Substitutions in a minibinder against a Flavobacterium DUF4286 protein

The starting design is a 68-residue helical minibinder that rests its second and third helices against the strands and adjoining loops of its target, a DUF4286 domain-containing protein from Flavobacterium. All structures and changes in binding described here are computed predictions, untested by experiment.

Target sequence: MIIYNVTSNVDNTIQEKWMAWMMEDHIPKIMEIGKFYKIKIVKVLTDHHDEGTTTYSVQYFADSREKLNEYYNDHSPKLRAESAGLFGDKVLQFRTELEIIQEFKSV

Starting binder sequence: DPAWVRRIYRLFLELLSERGVDDEDMAEGVFEQLKEDAGDDEELLRRYVERARRWLARAYDYWNNPRR

Predicted starting complex, target first:
């Protein structure tokens, strides 16, 4: 299982617009593609941001490398272009891939 | 890569080096993603590089100089 992680540094002047777009349009649209079984959006709780920005991590959970590659090949370019067109340099993004080795839960 | 992309990459490396960030493998990885996001927009790529430099310099300082 692979997590496609997108870290977004968001200028606070458009943070509310960006969050509304993420919650109401972008994330739902990506979920409907059917390549991810779970999506989490979290706020990064650190004081090492540029002043006037907020950092989020959006984690897209894929069952396999094949599912994630299908997303990259068939969908990702359009979605990246949409984000850049809407927000320009007020949203800066970095992408990493994480493999789930093991999950432990408190019972 | 077009010549203007290579010029902006060199600018990015110079800006990182001014902040004491000399990890070229990390810089290249970050720049490739900024380039993908900017597409053919040279001005946007330059603006991305300016913001990314500040953000990476803060992150790099944190890693090498834990919270004070």
């Amino acid at each position: 299982m692979i997590i496609y992680n997108v870290t977004s540094n968001v200028d606070n002047t458009i943070q509310e617009k960006w969050m509304a777009w993420m919650m109401e349009d972008h994330i739902p649209k990506i979920m409907e593609i059917g390549k991810f079984y779970k999506i989490k959006i979290v706020k990064v709780l650190t004081d090492h941001h540029d002043e006037g920005t907020t950092t989020y991590s959006v984690q897209y959970f894929a069952d396999s490398r094949e599912k994630l590659n299908e997303y990259y090949n068939d969908h990702s370019p359009k979605l990246r272009a949409e984000s850049a067109g809407l927000f320009g340099d007020k949203v800066l993004q970095f992408r990493t891939e994480l493999e789930i080795i093991q999950e432990f839960k408190s019972v | 890569d077009p010549a203007w992309v290579r010029r902006i990459y060199r600018l990015f490396l110079e800006l990182l080096s001014e902040r004491g960030v000399d990890d070229e493998d990390m810089a290249e990885g970050v720049f490739e993603q900024l380039k993908e996001d900017a597409g053919d927009d040279e001005e946007l790529l330059r603006r991305y590089v300016e913001r990314a430099r500040r953000w990476l310099a803060r992150a790099y300082d944190y890693w090498n100089n834990p919270r004070r």

On binder helix 2, V30 lies against target F94, while Q33 hydrogen-bonds to the backbone of target R95 and D37 forms a salt bridge with its side chain. On helix 3, L44, R47, Y48 and R51 gather around the target loop from G88 to K90, and Y48, R51 and A52 meet target L92. Binder W55 spans target T7, N9, L92 and F94. Farther along, binder R54 and R58 pair with target D50, and binder Y62 leans on target H48.

The first variant carries N65F in the binder's C-terminal loop, where the asparagine has no stable contact with the target. It ranks better than the start and becomes the incumbent, the best design so far, on which the next variant is built and against which it is judged. F65 reaches target F94, although binder A52 loses target L92. The gain probably comes from covering an aromatic residue with a second ring.

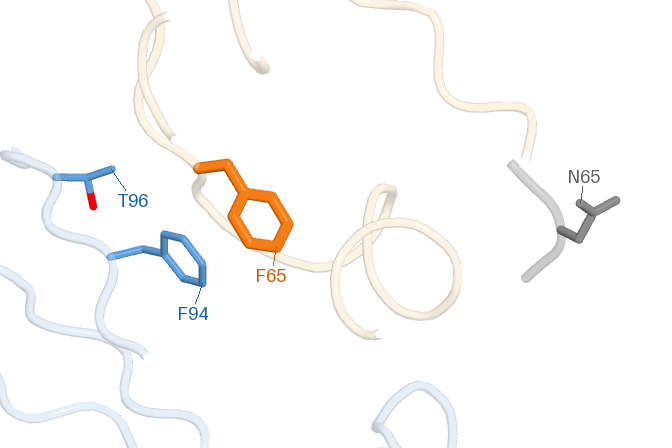
N65F near target F94 and T96, with the old binder laid onto the new pose, the old side chain gray, the new one orange and target residues blue. These views use one predicted model apiece and draw its polar contacts as dashes; the discussion ignores those that don't recur across predictions.

W55F shrinks the helix 3 aromatic that spans target T7, N9, L92 and F94. Predicted affinity increases, and the substitution is kept. F55 retains target N9 and F94 and adds H49, giving up T7 and L92, while binder R51 no longer rests against target K90. The smaller ring may fit more easily between the strands and the neighboring loop.

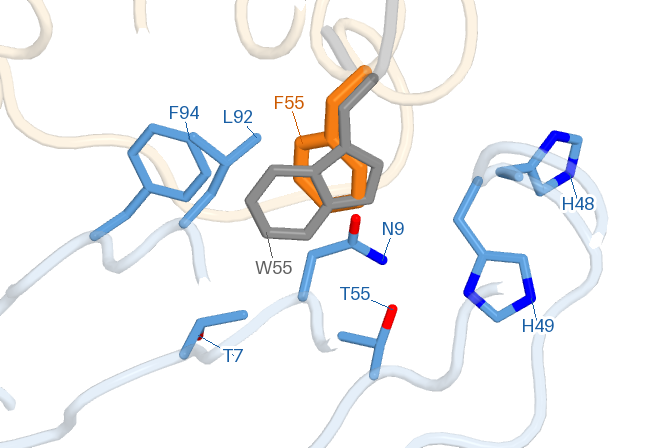
W55F among target T7, N9, H49, L92 and F94.

R51L replaces a helix 3 arginine that hydrogen-bonds to target N9 and the backbone of D89 and K90, and lies along L92. The variant scores far below the incumbent and is dropped. L51 touches only target D89, and binder F55, A59 and Y62 lose their contacts with target H48 or H49. A leucine side chain cannot donate hydrogen bonds, and losing them appears to unsettle the binder well beyond this position.

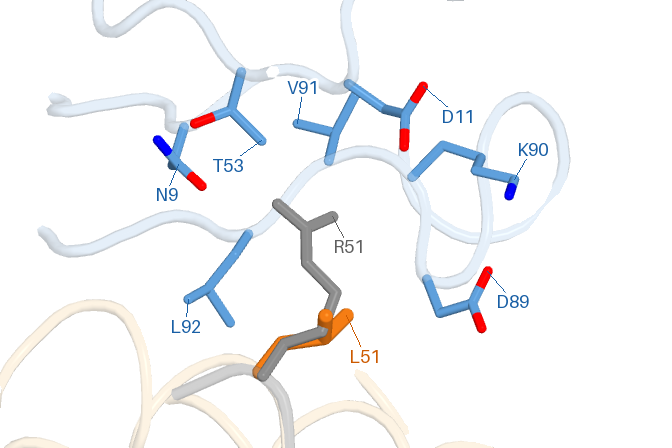
R51L beside target N9, D89, K90 and L92.

R53A and N64P are made together. R53, on helix 3, has no lasting target contact, and N64, in the loop, rests on target T96. The pair comes out ahead in the prediction and is carried forward. A53 likewise has no partner, and P64 only grazes T96. Binder A52 gains target F94, binder W63 trades target T46 and T55 for a hydrogen bond to T7, and binder A59 loses target H48. Alanine may stabilize the helix and proline may stiffen the loop, but neither can be credited alone.

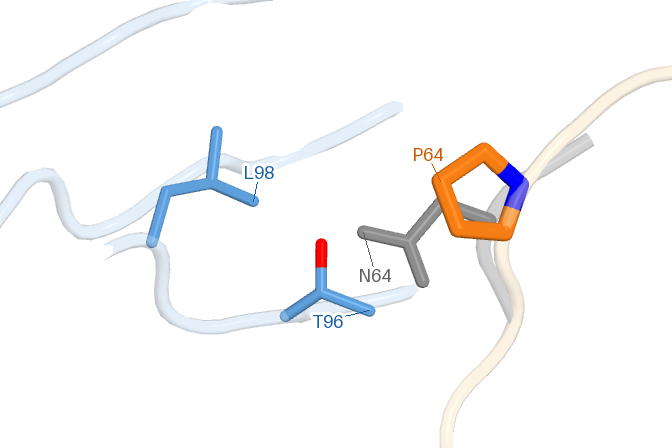
N64P near target T96 and L98.

L44Y and R47M alter helix 3 where L44 meets target G88 and D89 and R47 meets D89. Predicted affinity decreases sharply, so neither is kept. Y44 touches only G88, M47 stays against D89, and binder Y48 gains a hydrogen bond to the G88 backbone. Added bulk against the loop or the loss of a positive charge beside the aspartate could be responsible.

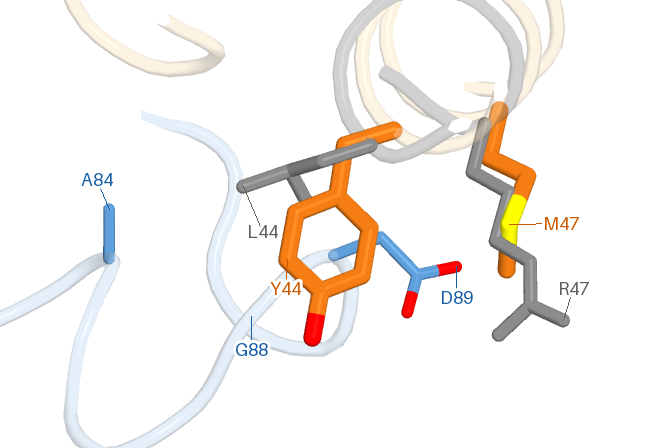
L44Y and R47M beside target A84, G88 and D89.

R47Y changes only the arginine that lies against target D89. This variant ranks worse, and R47 stays. The tyrosine still touches D89, binder Y48 and R51 gain hydrogen bonds to the backbone of target G88 and N9, respectively, and binder F55 reaches target T55. The added contacts do not explain the decline. Both replacements of R47 remove its charge, which suggests that attraction to D89 matters even without a steady salt bridge.

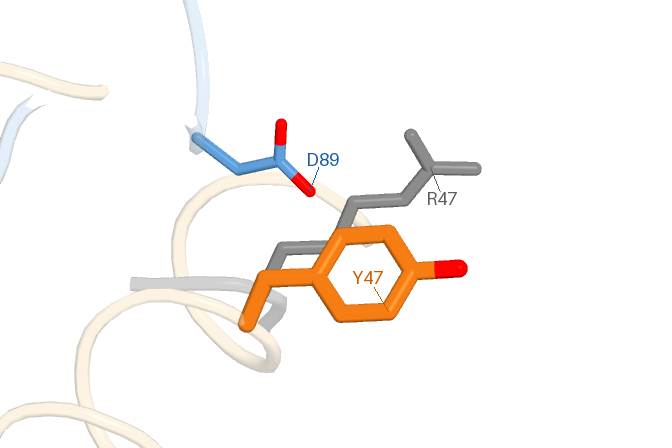
R47Y next to target D89.

A59V enlarges a helix 3 residue that just brushes target H48, and F65I replaces the ring resting on target F94. Together they come out behind in the prediction and are set aside. V59 makes fuller contact with H48, but I65 leaves F94 and only skims target T96. Binder L56 and P66 move onto F94, with P66 also meeting T96. They may be poor substitutes for the ring, although valine could carry its own cost.

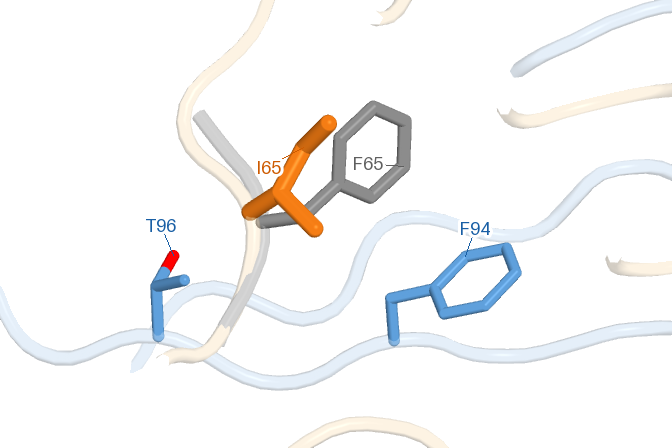
F65I near target F94 and T96.

F55S puts a small polar residue in place of the ring that contacts target N9, H49 and F94. It scores below the incumbent, which keeps F55. The serine makes only glancing contact with target N9, D50 and L92, while binder R47 gains a salt bridge to target D89. Serine probably leaves this site underfilled, and of the three residues compared here the predictions prefer phenylalanine.

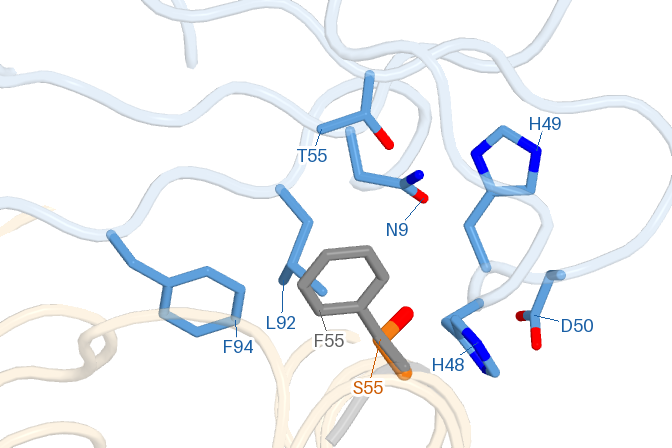
F55S among target N9, H49, D50, L92 and F94.

R58K is combined with W63L. On helix 3, R58 lies along target H48, H49 and D50, hydrogen-bonding through its own backbone to H48 and also to the backbone of H49. In the loop, W63 hydrogen-bonds to target T7 and touches V44. The variant ranks far better and becomes the incumbent. K58 stays against both histidines, keeps the bond to H48 and forms a salt bridge with D50, while L63 sits only lightly on the target. Binder R51 settles against target D89, and binder P64 against target T96. Better charge pairing, relief from a bulky tryptophan, or both may account for the gain.

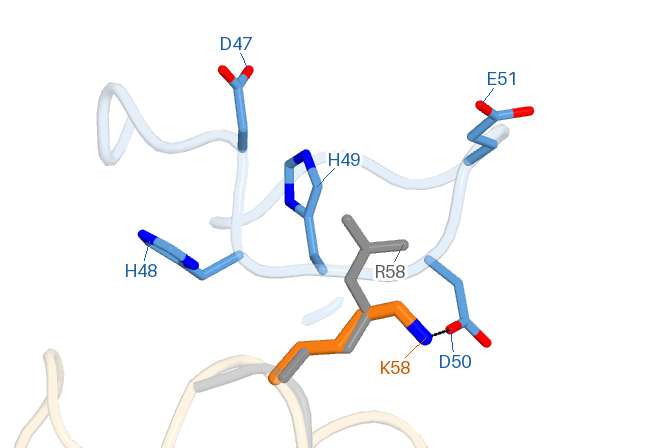
R58K beside target residues D47 through E51.

K58R restores arginine in place of the lysine paired with target D50, and F65L replaces the ring on target F94. The prediction puts this variant far behind, and it is discarded. R58 keeps the salt bridge but loses target H49 and the hydrogen bond to H48, and L65 leaves F94 for a faint contact with T96. Binder Y62 gains a hydrogen bond to target T46, and binder L63 meets target V44. Like isoleucine, leucine seems unable to stand in for the ring at 65, though the arginine may share the blame.

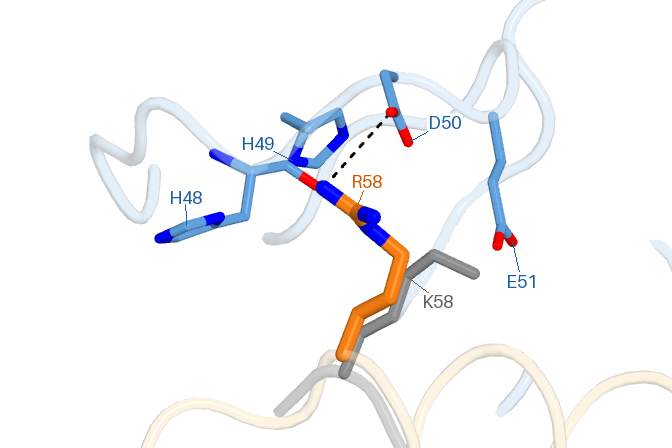
K58R near target H48, H49, D50 and E51.

Q33A removes the helix 2 side chain that bonds to the backbone of target R95, and R51F replaces the arginine that bonds to the backbone of target D89 and lies on L92. The pair ranks far worse and is not retained. No reliable bound arrangement emerges, so new contacts cannot be described. Losing polar anchors on both helices at once is a plausible cause.

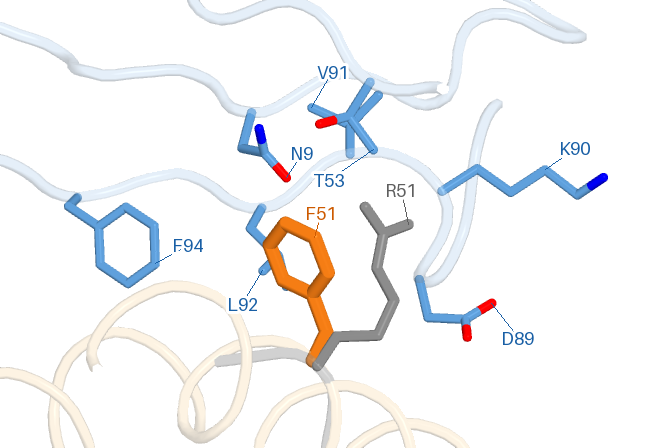
R51F near target N9, D89, K90 and L92, with the variant laid onto the earlier design's pose.

P66L changes a loop proline in marginal contact with target F94, R95 and T96. It is predicted to be very harmful, and the proline stays. L66 lies against target T7 and F94, binder L56 also reaches F94, and the backbone of binder F65 bonds to T96. However, F65 comes off F94 and binder P64 comes off T96. The leucine apparently rearranges the loop at the expense of more useful contacts.

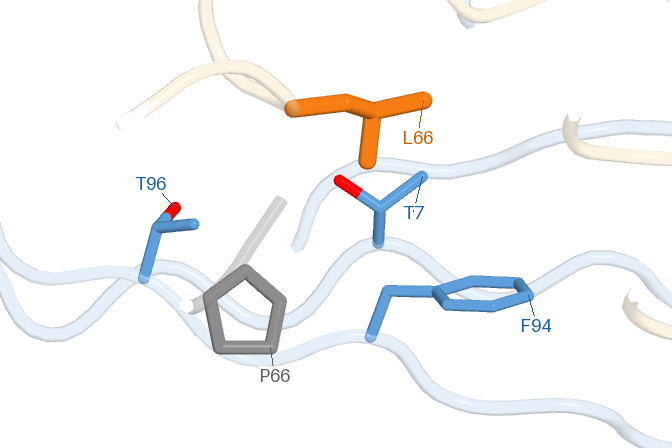
P66L near target T7, F94 and T96, with the old binder laid onto the new pose.

Y48R and R51K alter adjacent turns of helix 3, where Y48 covers target G88, D89 and L92 and R51 bonds to the D89 backbone. Predicted affinity decreases, leaving the incumbent in place. R48 bonds to the G88 backbone, and K51 keeps the bond to D89 and adds a salt bridge. Binder E36 and R47 gain salt bridges to target R95 and D89, respectively, while binder K58 loses its bond to target H48. Exposed charge pairs compete with water and may not repay the loss of the tyrosine ring or the arginine's broad head group.

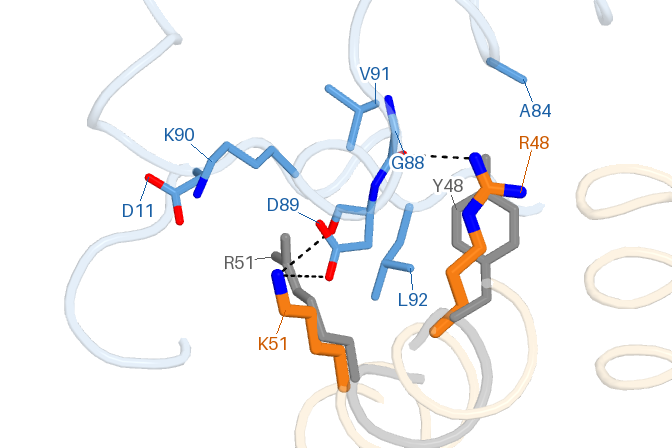
Y48R and R51K beside target G88, D89, K90 and L92.

R54H replaces a helix 3 arginine paired with target D50, and Y62N replaces the loop tyrosine resting on target H48. The result scores below the incumbent and is dropped. H54 hydrogen-bonds to target E51 instead, N62 scarcely reaches H48, and binder F55 and K58 both lose target H49. Either substitution could contribute to this reduced coverage of the target loop.

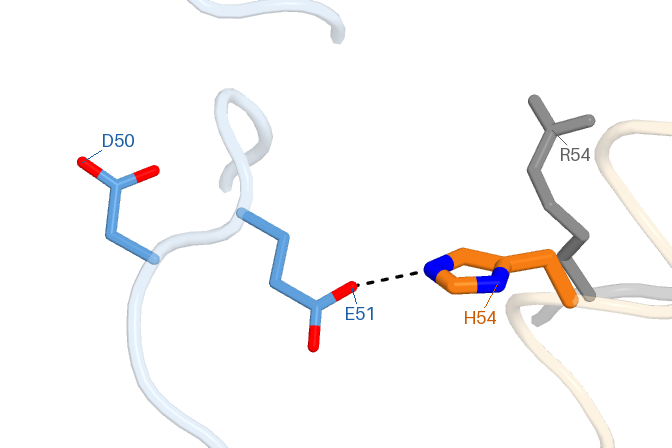
R54H near target D50 and E51.

K58R is next paired with P66N. The lysine engages target H48, H49 and D50, and the proline lies at the fringe of target F94, R95 and T96. The variant ranks far worse, so both are rejected. R58 bonds to the backbone of target D47 and H49 but lacks the salt bridge, and N66 finds no stable partner. Despite new contacts by binder D37, F55 and L56, binder R51 and P64 no longer rest on target D89 and T96. A more flexible loop, a poorer fit of arginine, or both may be the cause.

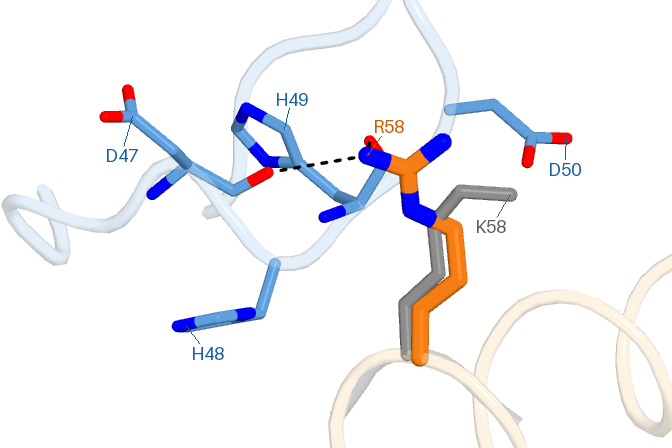
K58R beside target D47, H48, H49 and D50.

P64L exchanges the loop proline that sits on target T96. Predicted affinity decreases greatly, and P64 is retained. The leucine touches both target T96 and L98, so lost contact does not explain the result. Proline's restriction of the backbone probably matters more here than additional nonpolar surface.

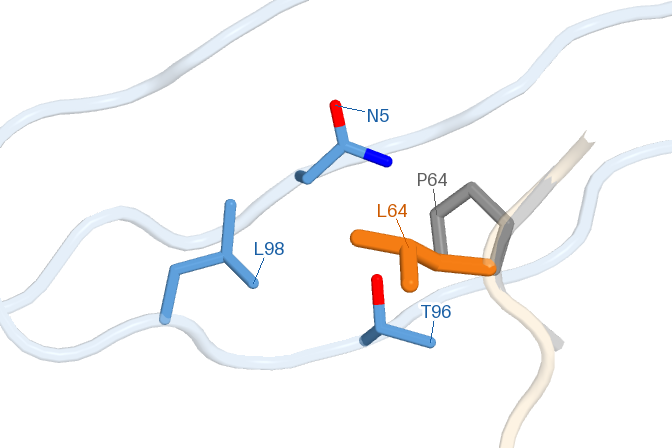
P64L near target N5, T96 and L98.

D37W replaces the helix 2 aspartate paired with target R95, while Y48S removes the ring over target G88, D89 and L92. The combination scores far below the incumbent and is not kept. W37 lies against target A84, G88 and D89, and S48 hydrogen-bonds to D89. Binder A52 and F55 lose target F94 and H49, respectively, and binder K58 loses its bond to target H48. Without the salt bridge and the tyrosine, helix 3 may sit less well.

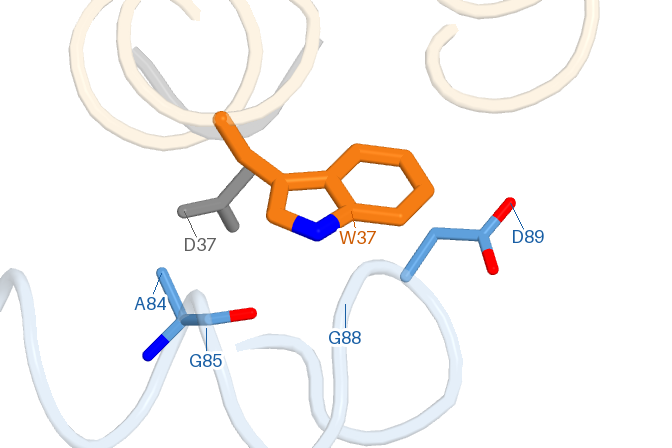
D37W near target A84, G85, G88 and D89, with the old binder laid onto the new pose.

E36R reverses the charge of a helix 2 residue that forms a salt bridge with target R80. It is predicted to be harmless but brings no clear gain, so the incumbent stands. R36 still lies against R80, without the charge pairing. That salt bridge seems to contribute little.

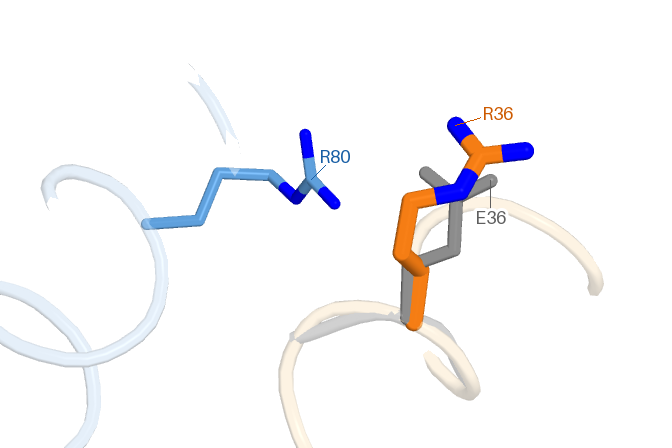
E36R next to target R80.

D37E lengthens the acid paired with target R95, and Y48D replaces the tyrosine covering target G88, D89 and L92. The pair comes out far behind in the prediction and is discarded. E37 bridges to both target R80 and R95, whereas D48 retains only L92. Binder L44, R47 and R51 lose close packing against G88 or D89, although R47 gains a salt bridge to D89 and binder F55 reaches target T7 and T55. Exchanging a ring for a negative charge near D89 is the likelier cause, but it is not tested alone.

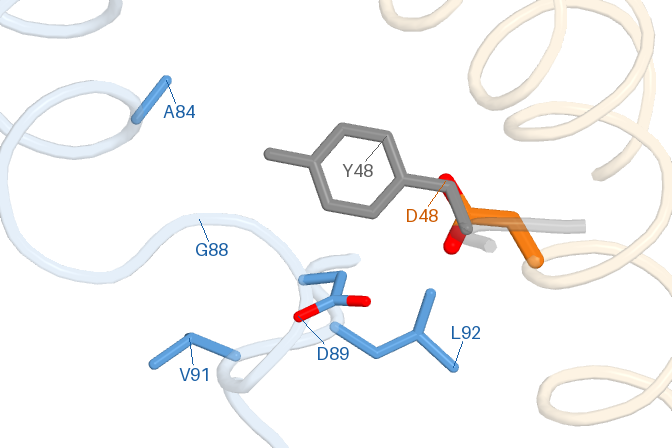
Y48D among target A84, G88, D89, V91 and L92.

The best design overall carries R53A, W55F, R58K, W63L, N64P and N65F. It ranks far better than the start, and its interface is predicted with confidence.

Final binder sequence: DPAWVRRIYRLFLELLSERGVDDEDMAEGVFEQLKEDAGDDEELLRRYVERAARFLAKAYDYLPFPRR

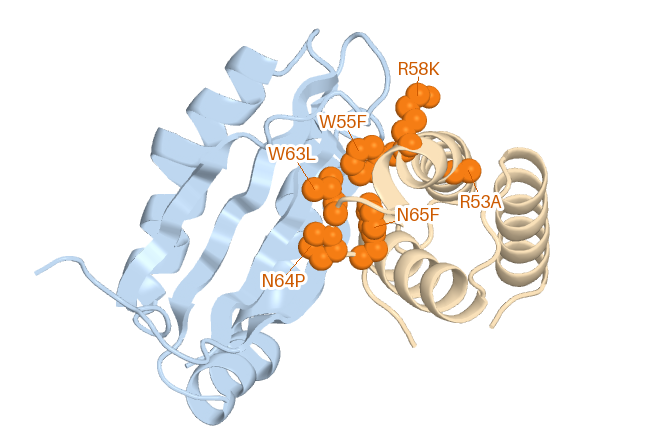
The whole final complex, with the target pale blue, the binder pale orange and side chains that differ from the start as orange spheres.

Against this target, the predictions favor a binder that covers target L92 and F94 with nonpolar side chains and holds the flanking loops with positive ones. Phenylalanine is preferred at binder positions 55 and 65, each supported by a single substitution, and joins V30 and A52 around target F94. At the target loop containing D89, the preferred binder residues are R51 for hydrogen bonding and R47 probably for charge, with L44 and the Y48 ring supported only by paired changes. With the same caveat, binder R54, K58 and Y62 suit the target loop from H48 to D50, and binder Q33 and D37 suit target R95. The binder's C-terminal loop fares best with prolines at 64 and 66, and leucine at 63 is favored in combination with K58. Binder position 36 tolerates either charge.

The predictions argue against uncharged replacements at binder 47 or 51, small polar residues at 48 or 55, aliphatic substitutes for F65, and removal of either loop proline. Added contacts alone are a poor guide, since several variants gain them and still rank worse.